Reshaping a minibinder against a desulfoferrodoxin domain protein

The binder covers a patch of strands and loops on a bacterial desulfoferrodoxin ferrous iron-binding domain-containing protein, where hydrophobic side chains lie among acidic ones. All structures and binding outcomes here are predictions from modeled complexes, not measurements.

Target: MKQMKRREFIKNTAIIGGAAMSLSVLPGTVHADKGQPPQTLKDPENPSTLEKKHVPLVEAPTQVKKDQWFDVRVKVGFMIPHPSTPGHWIDEIKLLVNGKEVSEIDNDMGGISSPDGCFRIKLQGPAEIRAIIHCNLHGTWTGDSVKVNVS

Starting binder: QEPSPEEDFEFFYYLYRRILQNIPDGNLEKASERMVELFVRRFKMSERDAREIARRLARREEEADRQ

Backbone model:
């Protein structure tokens, strides 16, 4: 993470021995379902089929103007398509900016909802953008962040 | 089955993005050279074919960068 502004991540990690409530007080951190970290590629040069279906791709411009709206796209299943059926779909897509969740798409009905999300944001300074997604059968996944510079 | 660049383009685009993000100035030519090295070393591709696919990956990134 070249330009990531992580103010409290080390502090939040260090409270693991404390109370079960620690994750709920972590500013700007990944909010993992049921206290488990998101899944991701174990070996990027040899992804499994499950990883290819679930690891999200974040697309955003590398440079934006300060306070100018731009789009961030999150694509799940870009390597191998992920289904959307009543019993199997991507039911949640979260967008994180500098480790803090800023927006979320909740897909309540499989079969209709796309595994893709589009978010419109603006920035005051450089930021790291990451997505966390949830599959109703296969759990929570994340991928590589994208750095966005501001001019 | 071993991935091929012609059949697994989006997977290789993901690898290209990882390489690019580790290049301090975001230089696409440097990312493409490193991707060619990966194609030759790991995927046993000829340098000529590797460079052709790397050009397509760079174009994909340029198109994704537009808004």
């Amino acid at each position: 993470m070249k330009q990531m502004k992580r103010r409290e991540f080390i502090k939040n990690t260090a409270i693991i021995g404390g109370a079960a409530m620690s994750l709920s007080v972590l500013p700007g951190t990944v909010h993992a379902d049921k206290g488990q970290p998101p899944q991701t590629l174990k070996d990027p040069e040899n992804p499994s089929t499950l990883e290819k279906k679930h690891v999200p791709l974040v697309e955003a411009p590398t440079q934006v103007k300060k306070d100018q709206w731009f789009d961030v796209r999150v694509k799940v299943g870009f390597m191998i398509p992920h289904p959307s059926t009543p019993g199997h779909w991507i039911d949640e897509i979260k967008l994180l900016v500098n480790g803090k969740e800023v927006s979320e798409i909740d897909n309540d009905m499989g079969g209709i909802s796309s595994p893709d999300g589009c978010f419109r944001i603006k920035l005051q300074g450089p930021a790291e953008i990451r997505a966390i997604i949830h599959c109703n059968l296969h759990g929570t996944w994340t991928g590589d962040s994208v750095k966005v510079n501001v001019s | 089955q071993e991935p091929s660049p012609e059949e697994d383009f989006e997977f290789f685009y993901y690898l290209y993005r990882r390489i690019l993000q580790n290049i301090p100035d975001g230089n696409l030519e440097k990312a493409s050279e490193r991707m060619v090295e990966l194609f030759v070393r790991r995927f046993k591709m000829s340098e000529r074919d590797a460079r052709e696919i790397a050009r397509r990956l760079a174009r994909r990134e340029e198109e994704a960068d537009r808004q």

The binder has 67 residues and three helices. Each variant mutates the working design, the best binder so far, and is compared with it.

1. Problem: Binder Tyr14, in helix 1, rests against target Leu41, Val55, Leu57, Phe78 and Asp144, hydrogen-bonding to the Asp144 backbone. What does Tyr14→Pro do? Solution: The variant ranks far lower, with no reliable placement on the target. Proline removes the aromatic ring and probably disrupts the helix too.

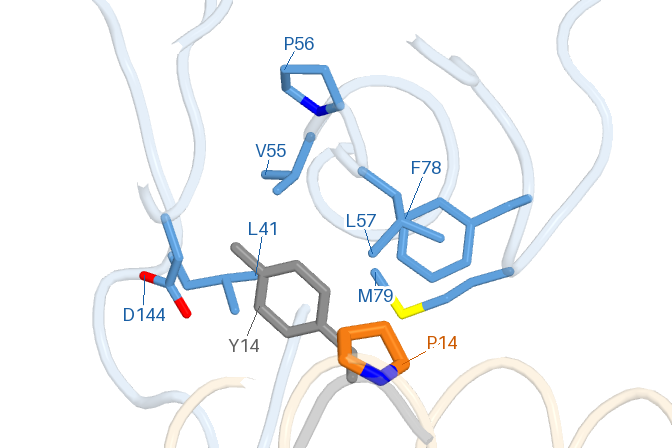
Tyr14→Pro overlaid on the earlier pose near target Leu57, Phe78 and Asp144, with the old side chain gray, the new one orange and target residues blue. Throughout, dashed lines are the polar contacts of just the one model drawn; the description keeps to bonds found in a majority of the models.

2. Problem: In helix 1, Glu10 touches target Phe78, while Phe11 lies against target Glu45, Pro47 and Met79. How do Glu10→Ile and Phe11→Asp fare together? Solution: They rank far lower, and the binder's position becomes uncertain. Replacing a ring with a negative charge beside target Glu45 may be costly, though either mutation could be responsible.

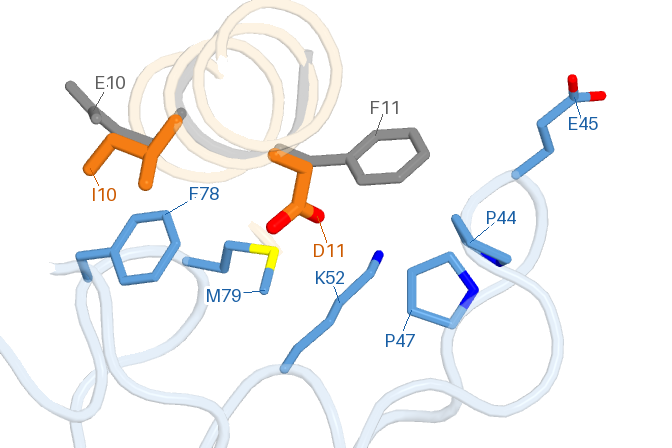
Glu10→Ile and Phe11→Asp overlaid on the earlier pose near target Glu45, Pro47, Phe78 and Met79.

3. Problem: Binder Glu10 contacts target Phe78, and Ala64 in helix 3 only grazes target Glu59. What follows from Glu10→Gly with Ala64→Ile? Solution: This variant ranks higher and becomes the working design. The binder shifts, Gly10 skims target Phe78 and Met79, and Ile64 settles against target Glu59 and Ala60. Added packing or the removed charge could help; their effects cannot be separated.

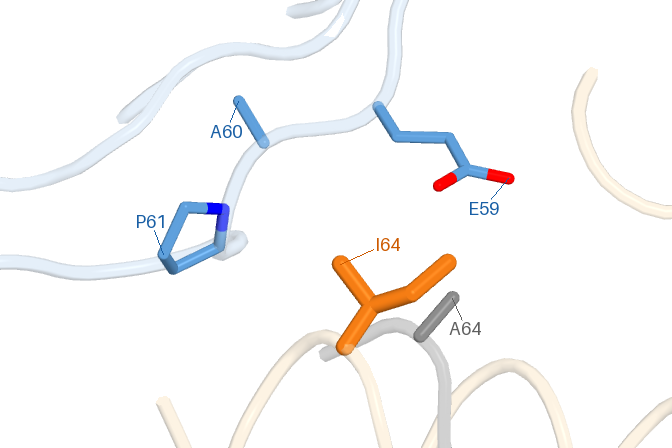
Ala64→Ile beside target Glu59, Ala60 and Pro61.

4. Problem: Glu61, in helix 3, makes marginal contact with target Thr62. Does Glu61→Gln matter? Solution: It ranks higher and is kept. Gln61 meets target Thr62 and hydrogen-bonds to the target Ala60 backbone, plausibly because an amide can donate a hydrogen bond where a carboxylate cannot. Binder Arg17 also gains a bond to the target Lys147 backbone, and Ile64 reaches target Pro61.

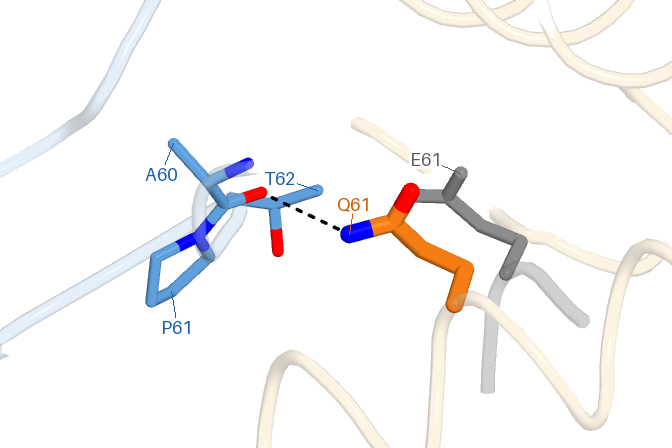
Glu61→Gln beside target Ala60, Pro61 and Thr62.

5. Problem: Gln21, in helix 1, touches target Val146 and hydrogen-bonds to the backbone of target Ser145 and Lys147. What about Gln21→Asn? Solution: The shorter amide ranks higher and carries forward. Its partners are unchanged, but binder Arg17 adds a bond to the target Pro61 backbone and Leu20 meets target Thr62. The helix may sit more snugly.

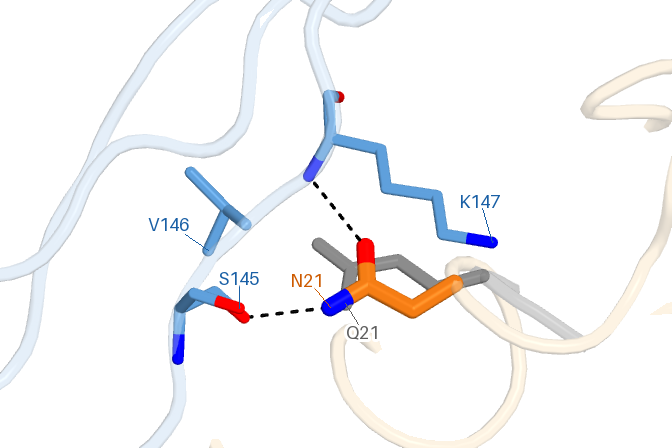
Gln21→Asn beside target Ser145, Val146 and Lys147.

6. Problem: Arg17, in helix 1, touches target Val146 and bonds to the backbone of target Ala60, Pro61 and Lys147. How does Arg17→His compare? Solution: It ranks lower. The binder moves, and His17 instead contacts target Leu57 and bonds to the target Val58 backbone. Histidine probably lacks the reach and donors to bridge arginine's partners.

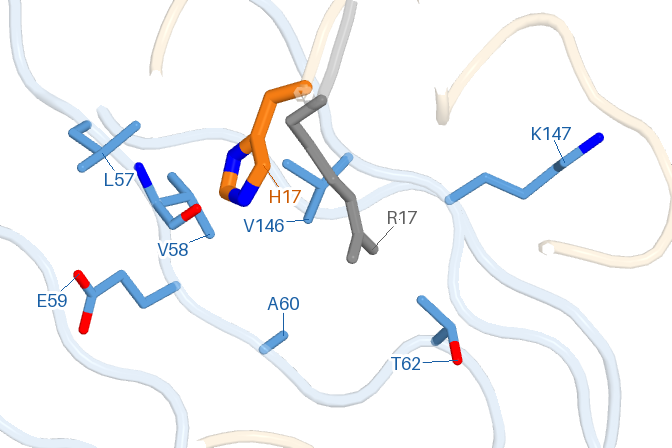
Arg17→His near target Leu57, Val58, Ala60 and Lys147.

7. Problem: Gln67, the binder's last residue, lies against target Pro61, Phe70 and Asp71, bonding to the Asp71 backbone. What happens with Gln67→Asp? Solution: A lower rank results. Asp67 merely brushes target Phe70, probably being too short and repelled by target Asp71.

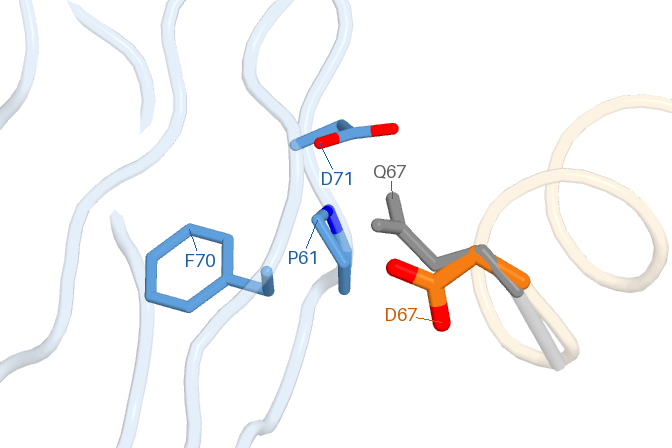
Gln67→Asp near target Pro61, Phe70 and Asp71.

8. Problem: Asp65, in helix 3, hydrogen-bonds to the backbone and side chain of target Thr62, while Gln67 contacts target Pro61, Phe70 and Asp71. What do Asp65→Met and Gln67→Ser do? Solution: The pair ranks lower. Met65 touches target Pro61, Ser67 finds no lasting partner, and binder Arg17 loses two backbone bonds. Lost hydrogen bonding is a likely cause, though neither mutation is isolated.

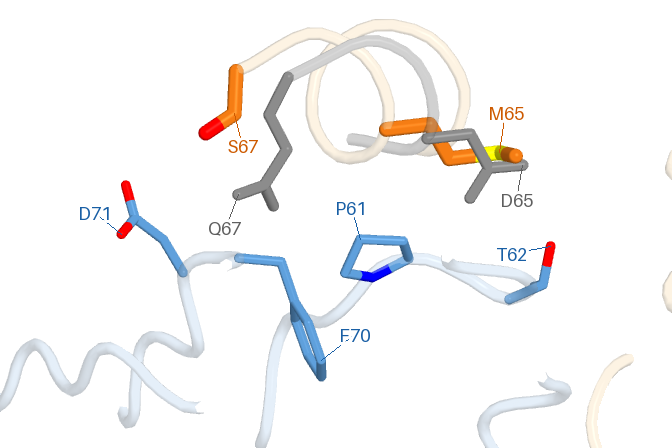
Asp65→Met and Gln67→Ser near target Pro61, Thr62, Phe70 and Asp71.

9. Problem: Binder Phe11 covers target Glu45, Pro47 and Met79, and Asp65 bonds to target Thr62. Where do Phe11→Pro and Asp65→Asn lead? Solution: The variant ranks lower. In a shifted pose, Asn65 keeps the bonds to target Thr62, while Pro11 touches only target Phe78. That suggests the lost ring or a distorted helix is responsible, without proving it.

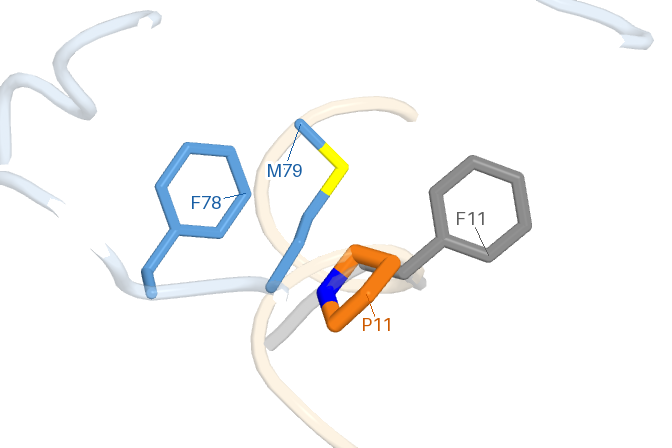
Phe11→Pro near target Phe78 and Met79, with the old binder overlaid on the new pose.

10. Problem: Arg18, in helix 1, rests on target Pro44 and forms a salt bridge with target Asp144. What is the effect of Arg18→His? Solution: It ranks lower. The bridge disappears and the binder shifts toward the target's N-terminal segment, pulling Phe11 off target Glu45 and Pro47. Histidine, shorter and mostly neutral, probably cannot hold the original placement.

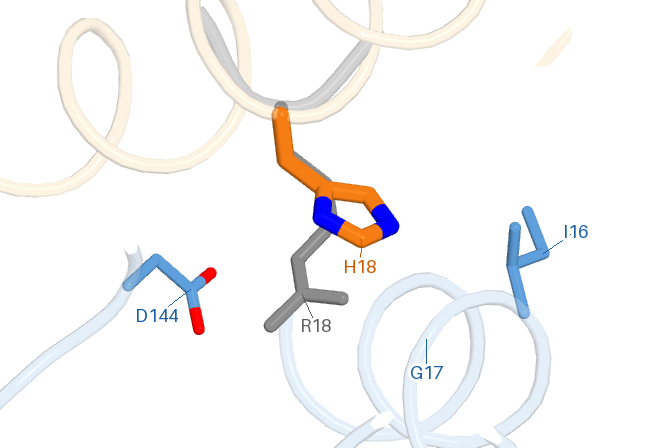
Arg18→His near target Ile16, Gly17 and Asp144, with the old binder overlaid on the new pose.

11. Problem: Leu20, in helix 1, leans on target Thr62. Does Leu20→Met change anything? Solution: The two rank about level, so leucine stays. Met20 only grazes target Thr62, suggesting that this contact contributes little.

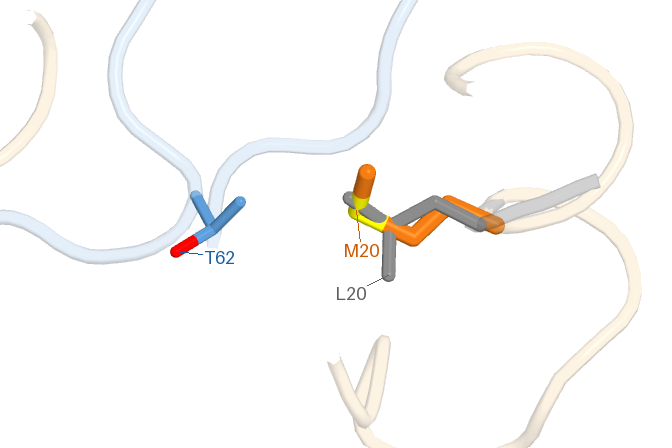
Leu20→Met beside target Thr62.

12. Problem: Binder Tyr14 contacts target Leu41, Val55, Leu57 and Phe78, and now bonds to both backbone and side chain of target Asp144. How does Tyr14→Asp fare? Solution: It ranks lower. Of those partners, Asp14 retains only target Phe78. A small acid likely suits neither the hydrophobic pocket nor its acidic rim.

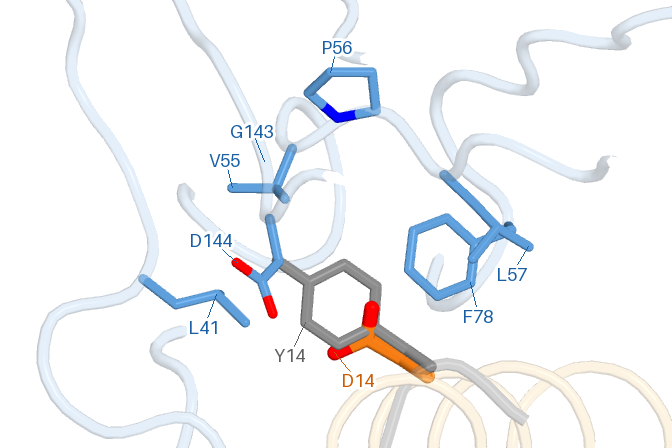
Tyr14→Asp near target Leu41, Val55, Leu57, Phe78 and Asp144.

13. Problem: Phe43, in helix 2, brushes target Glu45, and Ile64 sits against target Glu59, Ala60 and Pro61. What comes of Phe43→Asp with Ile64→Val? Solution: The rank is essentially unchanged, and neither is kept. Asp43 has no stable target contact, while Val64 retains isoleucine's partners and so seems large enough. Binder Arg41 takes over Arg42's salt bridge to target Glu45.

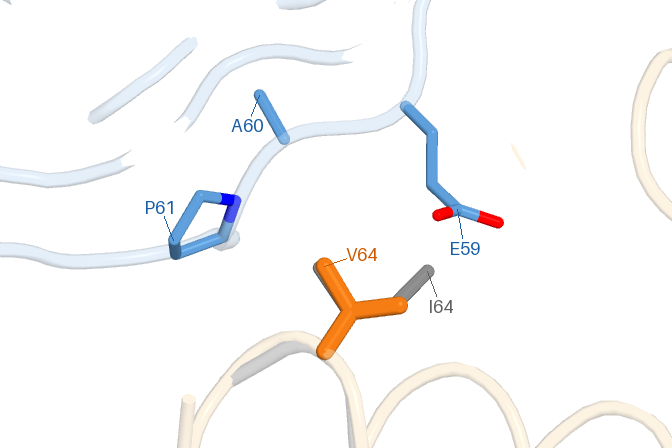
Ile64→Val beside target Glu59, Ala60 and Pro61.

14. Problem: Glu7, early in helix 1, touches target Met79 and Ile80. What does Glu7→Tyr bring? Solution: It ranks about the same, and glutamate remains. Tyr7 contacts only target Met79, so the ring apparently finds little extra to cover.

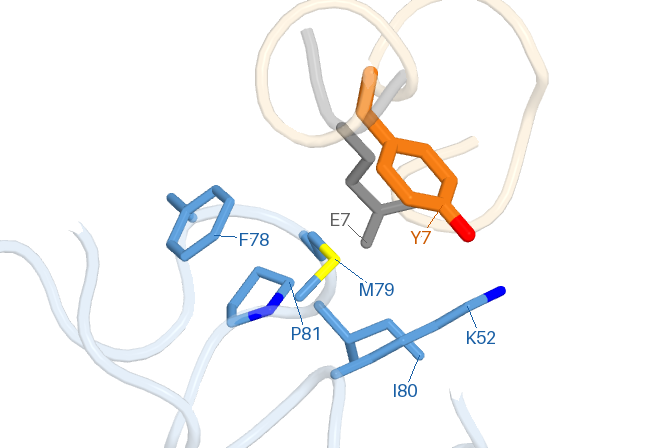
Glu7→Tyr near target Met79 and Ile80.

15. Problem: Binder Tyr14 fills the pocket around target Leu57 and Phe78 and bonds to target Asp144. What happens when Tyr14→Phe removes its hydroxyl? Solution: The variant ranks lower. Phe14 keeps most of the packing but loses target Val55 and the hydrogen bonds to Asp144. The site appears to need the hydroxyl as well as the ring.

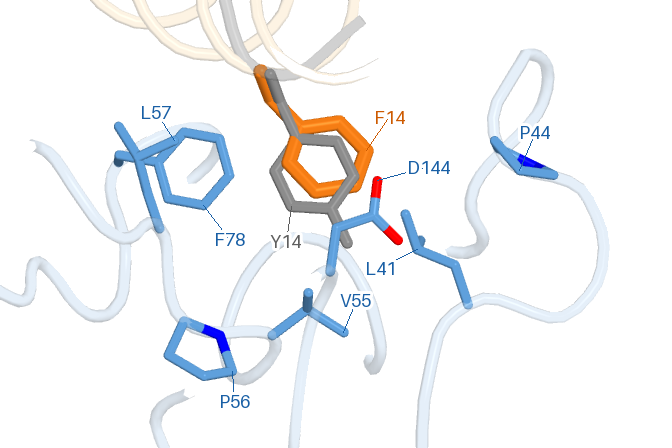
Tyr14→Phe near target Val55, Leu57, Phe78 and Asp144.

16. Problem: Arg66, in helix 3, has no persistent target contact. Does Arg66→Ala make a difference? Solution: The ranking hardly moves, and arginine stays. Ala66 is likewise out of contact, which probably explains the tolerance.

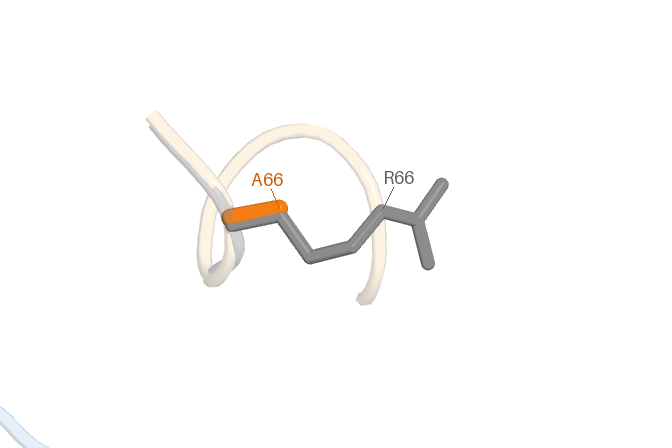
Arg66→Ala, with no target residue close enough to draw.

The best design overall is variant 5, carrying Glu10→Gly, Gln21→Asn, Glu61→Gln and Ala64→Ile. It ranks far higher than the starting binder, and its interface is predicted with confidence.

Final binder: QEPSPEEDFGFFYYLYRRILNNIPDGNLEKASERMVELFVRRFKMSERDAREIARRLARRQEEIDRQ

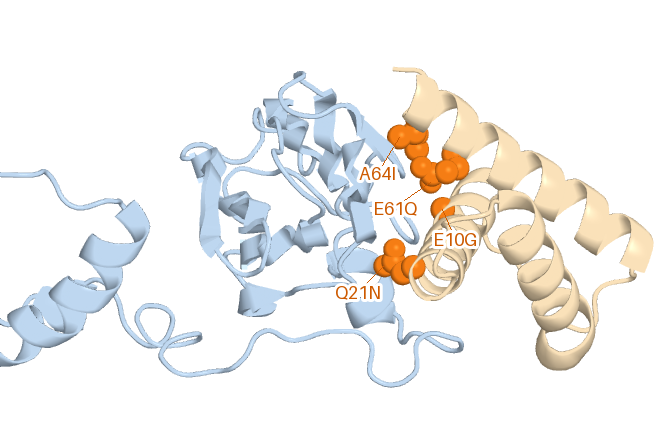
The final complex, with the target pale blue, the binder pale orange and side chains that differ from the start as orange spheres.

What does this target want? In helix 1, the predictions favor Tyr14, with its ring in the hydrophobic pocket and its hydroxyl at target Asp144. They also favor Arg18 pairing with that aspartate, Arg17 bridging target backbone groups, and the short amide of Asn21 beside target Ser145 and Lys147. Phe11 over target Pro47 and Met79 looks worth keeping, although it was only mutated alongside other residues.

At the binder's other end, the predictions favor neutral amides at positions 61 and 67 for hydrogen bonds to target backbone. A branched hydrophobic residue at 64 and a partner for target Thr62 at 65 also appear suitable, on less direct evidence. Binder positions 7, 20, 43 and 66 tolerate the changes tried. The modeled complexes argue against proline in helix 1's binding face, histidine in place of Arg17 or Arg18, and acidic side chains at 14, 61 and 67.